Mutations in an antibody Fv modelled against a Magnetococcaceae acyl carrier protein

This site on an acyl carrier protein from Magnetococcaceae poses a mixed chemical problem. Its helices and loops place aromatic side chains among acids and arginines, so a binder must cover nonpolar surface while accommodating both kinds of charge. Nothing here is measured in the laboratory: structures and outcomes alike are computed.

Target sequence: MSATDAAFTAIRETLSEIIANRGETPPEITLETSVRETVVLDSFEWAEFAIAIELKLGADPFDRMRERNADIHRVADIVALFDPA

Starting Fv: VH: DVQLQESGPSLVKPSQTLSLTCSVTGDPSPTSDWSWIRKFPGNRLEYMGFVNLFGDIYYNPSLKSRISITRDTSKNQYYLDLNSVTTEDTATYYCANDFSGYWGQGTLVTVSA VL: DIVLTQSPATLSVTPGNSVSLSCRASQSVSKQLHWYQQKSHESPRLLIKYASELMSGIPSRFSGSGSGTDFTLSINSVETEDFGMYFCQQTKTYPYTFGGGTKLEIK

Predicted complex (target, then binder):
Amino acid sequence: MSATDAAFTAIRETLSEIIANRGETPPEITLETSVRETVVLDSFEWAEFAIAIELKLGADPFDRMRERNADIHRVADIVALFDPA
Amino acid sequence: DVQLQESGPSLVKPSQTLSLTCSVTGDPSPTSDWSWIRKFPGNRLEYMGFVNLFGDIYYNPSLKSRISITRDTSKNQYYLDLNSVTTEDTATYYCANDFSGYWGQGTLVTVSA
Amino acid sequence: DIVLTQSPATLSVTPGNSVSLSCRASQSVSKQLHWYQQKSHESPRLLIKYASELMSGIPSRFSGSGSGTDFTLSINSVETEDFGMYFCQQTKTYPYTFGGGTKLEIK
Repeated sequence: MSATDAAFTAIRETLSEIIANRGETPPEITLETSVRETVVLDSFEWAEFAIAIELKLGADPFDRMRERNADIHRVADIVALFDPA
Repeated sequence: DVQLQESGPSLVKPSQTLSLTCSVTGDPSPTSDWSWIRKFPGNRLEYMGFVNLFGDIYYNPSLKSRISITRDTSKNQYYLDLNSVTTEDTATYYCANDFSGYWGQGTLVTVSA
Repeated sequence: DIVLTQSPATLSVTPGNSVSLSCRASQSVSKQLHWYQQKSHESPRLLIKYASELMSGIPSRFSGSGSGTDFTLSINSVETEDFGMYFCQQTKTYPYTFGGGTKLEIK
């Protein structure tokens, strides 16, 4: 599995788990899924996401977002944070 | 670990702009919403707006044309401007970090001629 | 906006007794409902997140339940330090909103 495929899998699964923990059915999550409009987490949930992703992928995605001044709109943008800068 | 402190004037005249600063110390979660909340006399709380982890700024529609929230990440400060205030804007203003549940001590702002 | 209705508005209790506070949402908020305590002259303190997850440092006599539109904060064996205001907050839909509060006071 490529590093990009592993990152997408971890991100998709974590988002789905957080939504399921609400008692909701997770939607299908793709690279094109909007994290500002379609899969909208509250601040408590984004913090849980960051912790889970750091455990799975070795880095906090939102530290990387700030370091790279990245503009995040879709799942693919979060996945790209785990590409080499 | 995280501490928040509101600062600004305690008295503002009607029609002026209310400007407040939230100073943050400690090492807050980068994923938290940084929020402004006010408490009116009579214990009603209003969520005024926030800046999220992506840098989006959301305003309560009830305040939409009057409110501005900005940040200076190099100073670890968050700012609230509320334009064209009236006596009905008299409230205790809080800044908060939603994830951690940390709120500042609050600052009472009275709008009076 | 999602309206949160808290009842009762005031709850008088003798220390040692147990109480339940209600928060009802005008539409489903799933489990994105949080409880705050505010004592006189203090800032609000987060007690419970996601309807039932007790925050670190909060006494175990506090508990929360519910999902969707009906939520309950329970306090077993109320202590004198528990008197004050209790607010619910939803974070399902922006703008985030608070309930009108329940005042817990000594009987």

Binder residues are marked HC (heavy chain) or LC (light chain), and unmarked residues belong to the target. Numbering is sequential along each chain. Each mutant is made from the running best and compared with it.

Arginine in place of HC Ser32, in CDR-H1, leaves predicted binding about as it was. The serine has no consistent contact, whereas the arginine forms a salt bridge with Asp60. The cost of desolvating both charges may offset the pairing. The mutation is not kept.

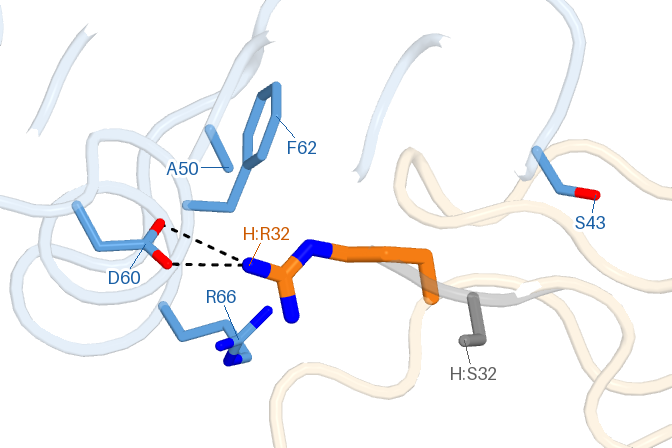
Arginine in place of HC Ser32 near Ser43, Asp60 and Phe62, with the old side chain gray, the new one orange and target residues blue. The close-ups each come from a single predicted structure, whose polar contacts are dashed; the discussion ignores those that don't recur across predictions.

For arginine in place of LC Ser30, in CDR-L1, the prediction is enhanced binding. The serine hydrogen-bonds to Glu24; the arginine lies against Gly23 and Glu24 and bonds to the Gly23 backbone. The LC Gln32 hydrogen bond to Asp42 and the LC Lys92 salt bridge with Glu24 are lost, so the contacts do not clearly explain the gain. This mutant becomes the running best.

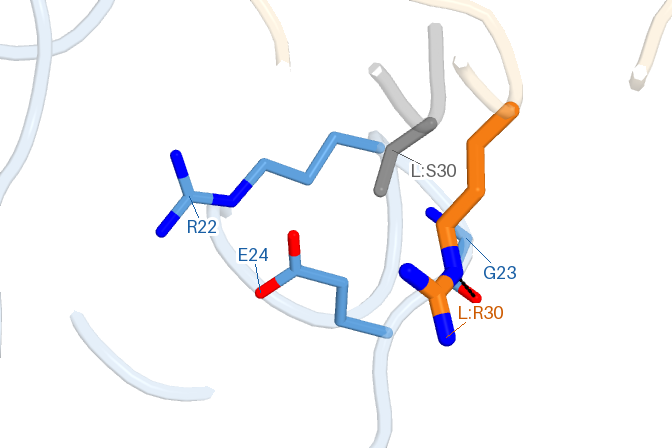
Arginine in place of LC Ser30, with Arg22, Gly23 and Glu24.

With aspartate in place of HC Pro28 and glutamate in place of HC Pro30, the modelled complex seems more loosely bound. In CDR-H1, HC Pro28 grazes Arg66 and HC Pro30 rests on Phe62 and Arg66. Neither acid holds a contact, although HC Ser29 gains a backbone hydrogen bond to Arg66. The prolines may supply rigidity and nonpolar surface that the acids cannot. Both mutations are discarded.

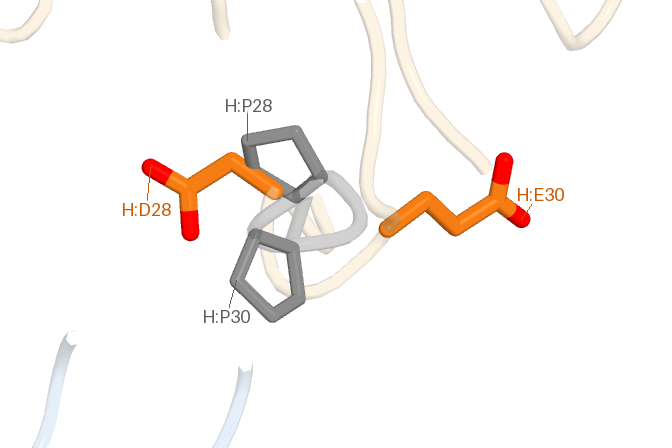
Aspartate in place of HC Pro28 and glutamate in place of HC Pro30, with the old binder laid onto the new pose and no target residue close enough to draw.

The mutant with tyrosine in place of HC Phe54 and tryptophan in place of HC Asp56 is predicted to bind far more loosely. In CDR-H2, the phenylalanine nestles among Val35, Arg36, Trp46, Phe62, Met65 and Ile72, while the aspartate pairs with Arg36. The mutant cannot be placed reliably, so its contacts are unknown. A buried hydroxyl, added bulk or the missing charge could each be responsible. Neither mutation is kept.

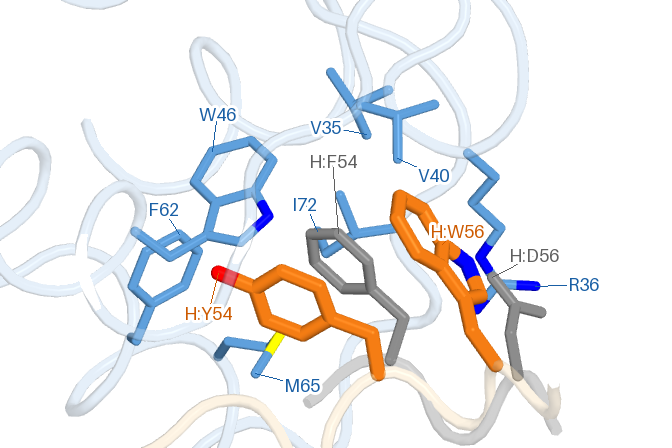
Tyrosine in place of HC Phe54 and tryptophan in place of HC Asp56, laid onto the earlier pose near Arg36, Trp46, Phe62 and Ile72.

Tyrosine in place of LC Lys49, a framework residue, strengthens predicted binding. Both side chains lie against Phe44, but an aromatic ring plausibly suits that nonpolar partner better than a flexible, charged chain. The tyrosine joins the running best.

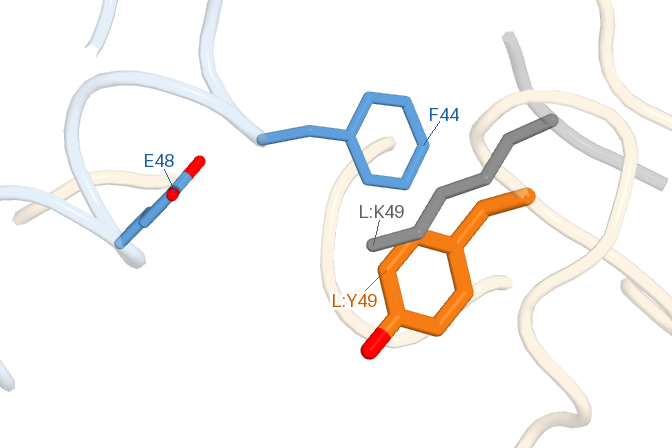
Tyrosine in place of LC Lys49, with Phe44 and Glu48.

For glycine in place of LC Arg30, the prediction is essentially unchanged binding. The arginine now spans Arg22 to Glu24, bonding to the Arg22 backbone and pairing with Glu24, whereas glycine only brushes Arg22. LC Gln32 and LC Lys92 recover their links to Asp42 and Glu24, which may compensate. The arginine stays.

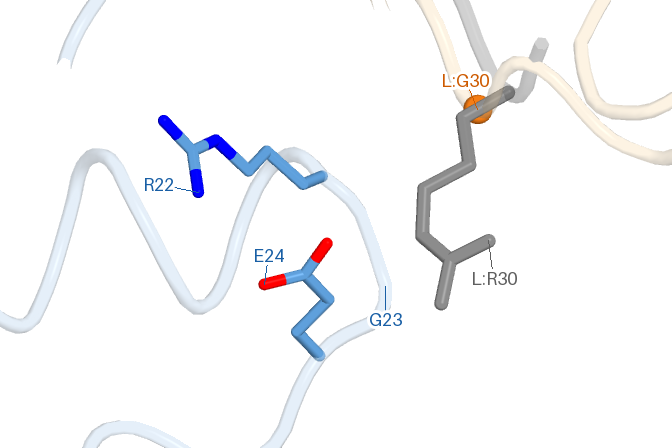
Glycine in place of LC Arg30, with Arg22, Gly23 and Glu24.

With phenylalanine in place of HC Leu53, in CDR-H2, the modelled complex seems far more loosely bound. The ring retains the leucine's contacts with Trp46 and Phe62 and adds Met65. However, HC Phe54 loses Phe62 and HC Pro30 loses Arg66, suggesting that the larger side chain displaces its neighbors. The leucine stays.

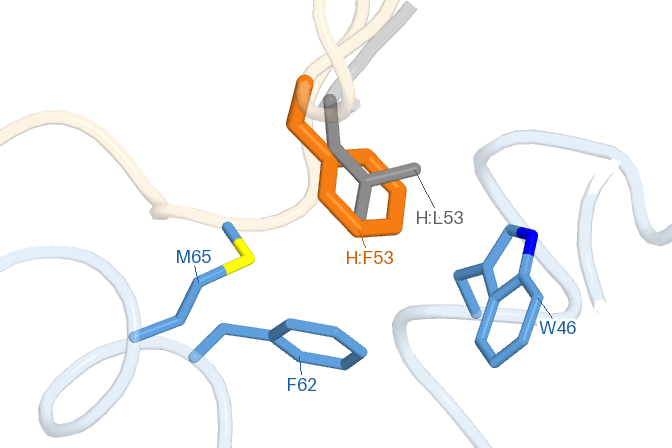
Phenylalanine in place of HC Leu53, with Trp46, Phe62 and Met65.

The mutant with leucine in place of HC Phe54 and isoleucine in place of LC Tyr50 is expected to bind much more weakly. The leucine keeps Val35, Arg36 and Ile72 but no longer reaches Trp46, Phe62 or Met65. In CDR-L2, the isoleucine touches only Phe44, giving up the tyrosine's hydrogen bonds to Asp42 and the Glu45 backbone. An underfilled pocket is a plausible cause, but the two effects cannot be separated. Both mutations are dropped.

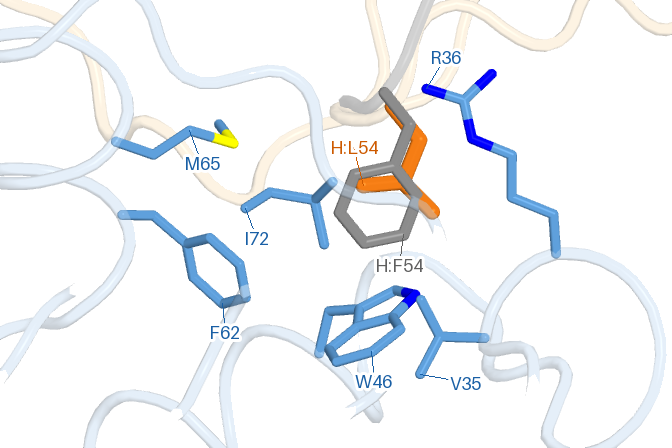
Leucine in place of HC Phe54, with Val35, Arg36, Trp46, Phe62, Met65 and Ile72.

Aspartate in place of LC Arg30 makes little difference to predicted binding. It rests against Arg22 and puts a like charge near Glu24, the arginine's salt-bridge partner. As with glycine, LC Gln32 and LC Lys92 regain their polar links, perhaps cushioning the charge reversal. The running best is unchanged.

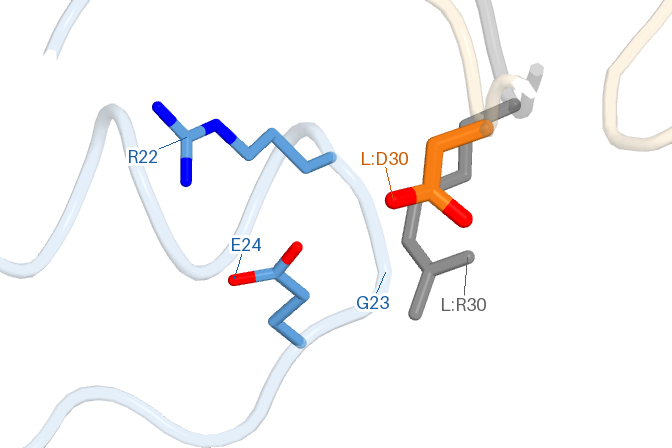
Aspartate in place of LC Arg30, with Arg22, Gly23 and Glu24.

For glycine in place of both HC Ser32 and HC Phe54, the prediction is sharply reduced binding, with no trustworthy pose. The serine only skims Ser43, whereas the phenylalanine fills a nonpolar pocket. Emptying that pocket is a likely factor, though added flexibility in either loop could also matter. Neither glycine is kept.

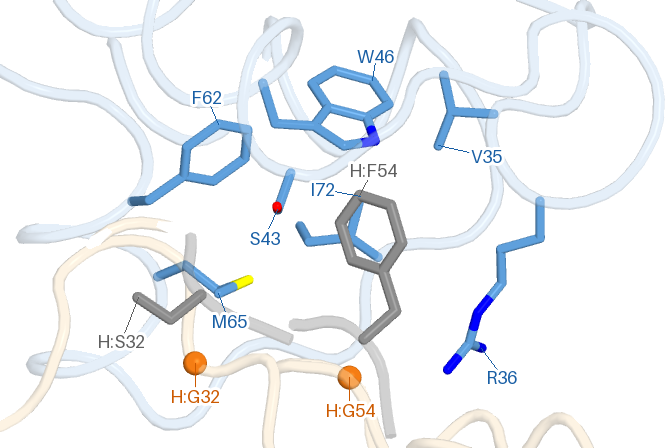
Glycine in place of HC Ser32 and HC Phe54, laid onto the earlier pose near Ser43, Trp46, Phe62 and Met65.

With asparagine in place of HC Asp33 and serine in place of LC Arg30, the modelled complex seems more tightly bound. In CDR-H1, asparagine touches Ser43 just as aspartate does. The restored serine contacts only Arg22, while LC Gln32 and LC Thr91 engage Asp42 and LC Lys92 pairs with Glu24. Removing a negative charge facing an acidic stretch of the target may help, but neither mutation is tested alone here. Both are carried forward.

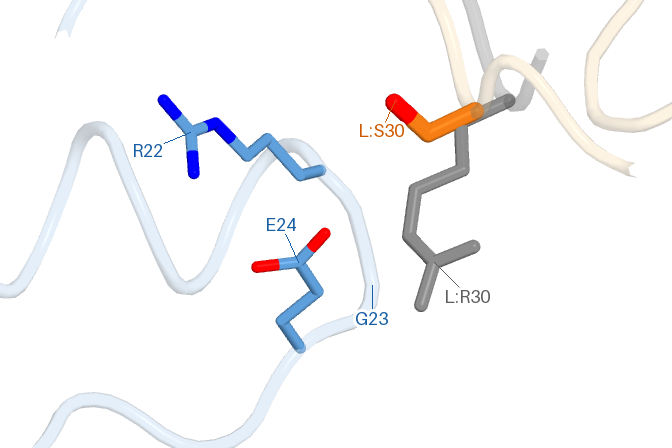
Serine in place of LC Arg30, with Arg22, Gly23 and Glu24.

The mutant with valine in place of HC Gly55, in CDR-H2, is predicted to bind more loosely. Neither residue makes a lasting target contact, and HC Pro28 loses a backbone hydrogen bond to Arg66. The loop may need a conformation that branched valine adopts poorly. The glycine stays.

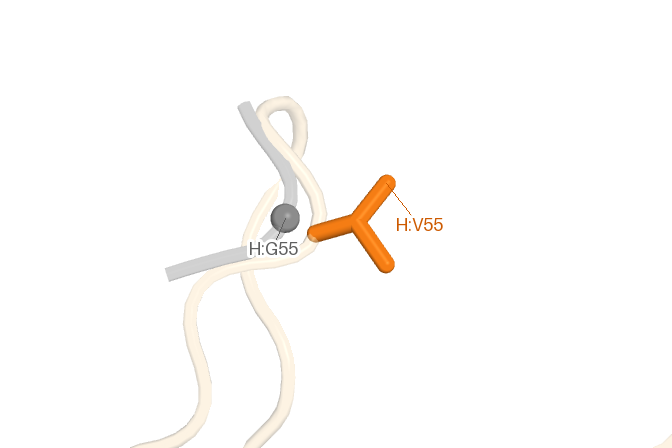
Valine in place of HC Gly55, with no target residue close enough to draw.

Tyrosine in place of HC Asp56, together with asparagine in place of LC Lys92 in CDR-L3, leaves predicted binding much the same. Salt bridges with Arg36 and Glu24 disappear. The tyrosine instead lies against Arg36 and His73 and bonds to the Ile72 backbone, perhaps compensating, while the asparagine scarcely reaches Glu24. Neither is adopted.

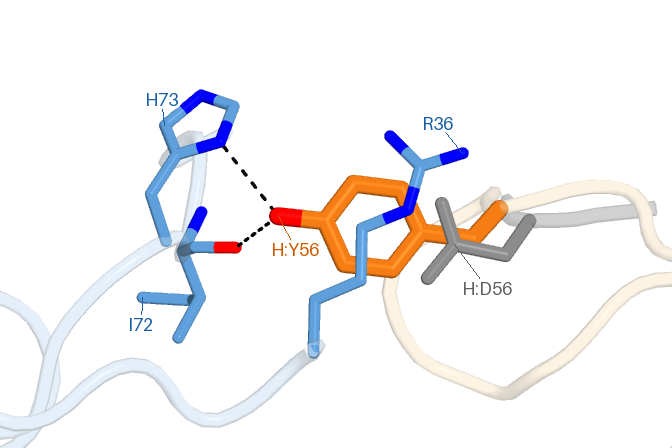
Tyrosine in place of HC Asp56, with Arg36, Ile72 and His73.

For proline in place of HC Phe99 and serine in place of LC Tyr50, the prediction is enhanced binding. In CDR-H3, the phenylalanine touches only Ala47, whereas proline meets Ser43, Phe44 and Ala47. The serine gives up the tyrosine's current contacts with Glu45 and Glu48 and only grazes Phe44. HC Thr31 and HC Asp98 gain backbone hydrogen bonds to Ser43, suggesting that the smaller pair lets this helix sit closer. Both mutations enter the running best.

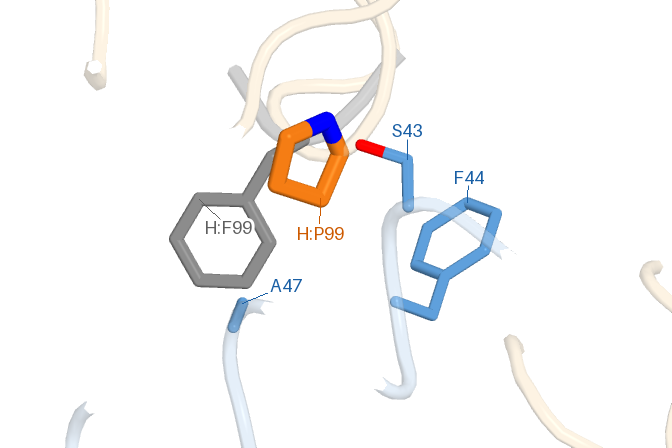
Proline in place of HC Phe99, with Ser43, Phe44 and Ala47.

With glycine in place of LC Ser30 and methionine in place of LC Tyr49, the modelled complex seems about as tightly bound. Glycine loses a hydrogen bond to Glu24, and a few HC contacts lapse. Methionine still covers Phe44, hinting that uncharged, nonpolar surface is sufficient there. Neither mutation is kept.

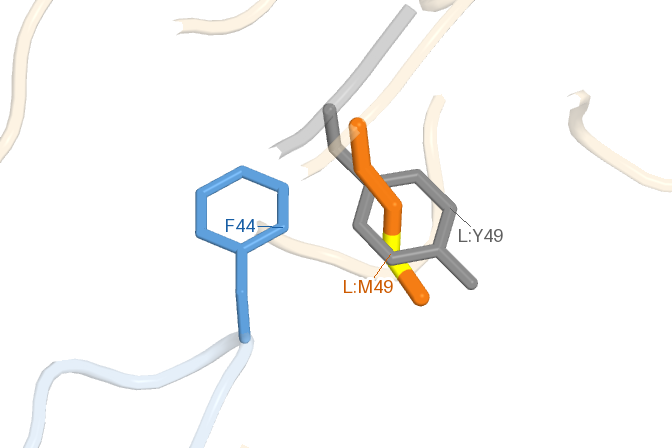
Methionine in place of LC Tyr49, with Phe44.

The overall best design carries HC Asn33, HC Pro99, LC Tyr49 and LC Ser50. It is predicted to bind far better than the start, with a confidently modelled interface.

Final Fv: VH: DVQLQESGPSLVKPSQTLSLTCSVTGDPSPTSNWSWIRKFPGNRLEYMGFVNLFGDIYYNPSLKSRISITRDTSKNQYYLDLNSVTTEDTATYYCANDPSGYWGQGTLVTVSA VL: DIVLTQSPATLSVTPGNSVSLSCRASQSVSKQLHWYQQKSHESPRLLIYSASELMSGIPSRFSGSGSGTDFTLSINSVETEDFGMYFCQQTKTYPYTFGGGTKLEIK

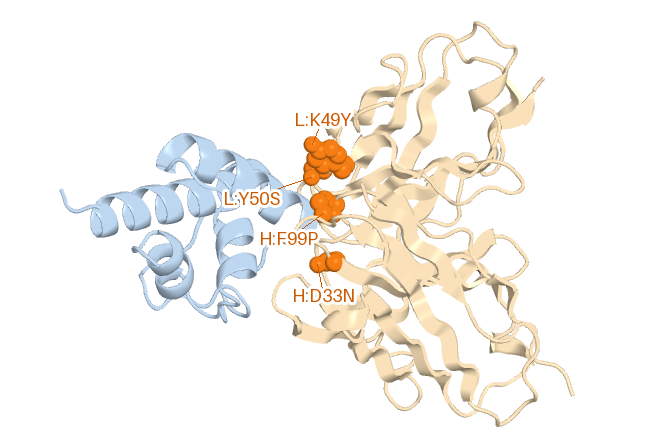
The final complex, with the target pale blue, the binder pale orange and side chains that differ from the start as orange spheres.

The predictions favor a close nonpolar fit around Trp46 and Phe62, with HC Phe54 in the pocket, leucine rather than phenylalanine at HC position 53, and HC Gly55 and the CDR-H1 prolines retained. Every mutant lacking HC Phe54 fares far worse, although each carries a second mutation. Around Ser43 and Phe44, they favor tyrosine or possibly methionine at LC position 49, neutral HC Asn33 alongside LC Ser30, and compact HC Pro99 paired with LC Ser50. LC Gln32 and LC Thr91 supply hydrogen bonds to Asp42. Peripheral charges appear more negotiable: LC position 30 accepts varied side chains, and an extra salt bridge to Asp60 brings no predicted gain. The changes to avoid are those that crowd or empty the pocket, add a side chain at HC position 55, or replace both CDR-H1 prolines with acids.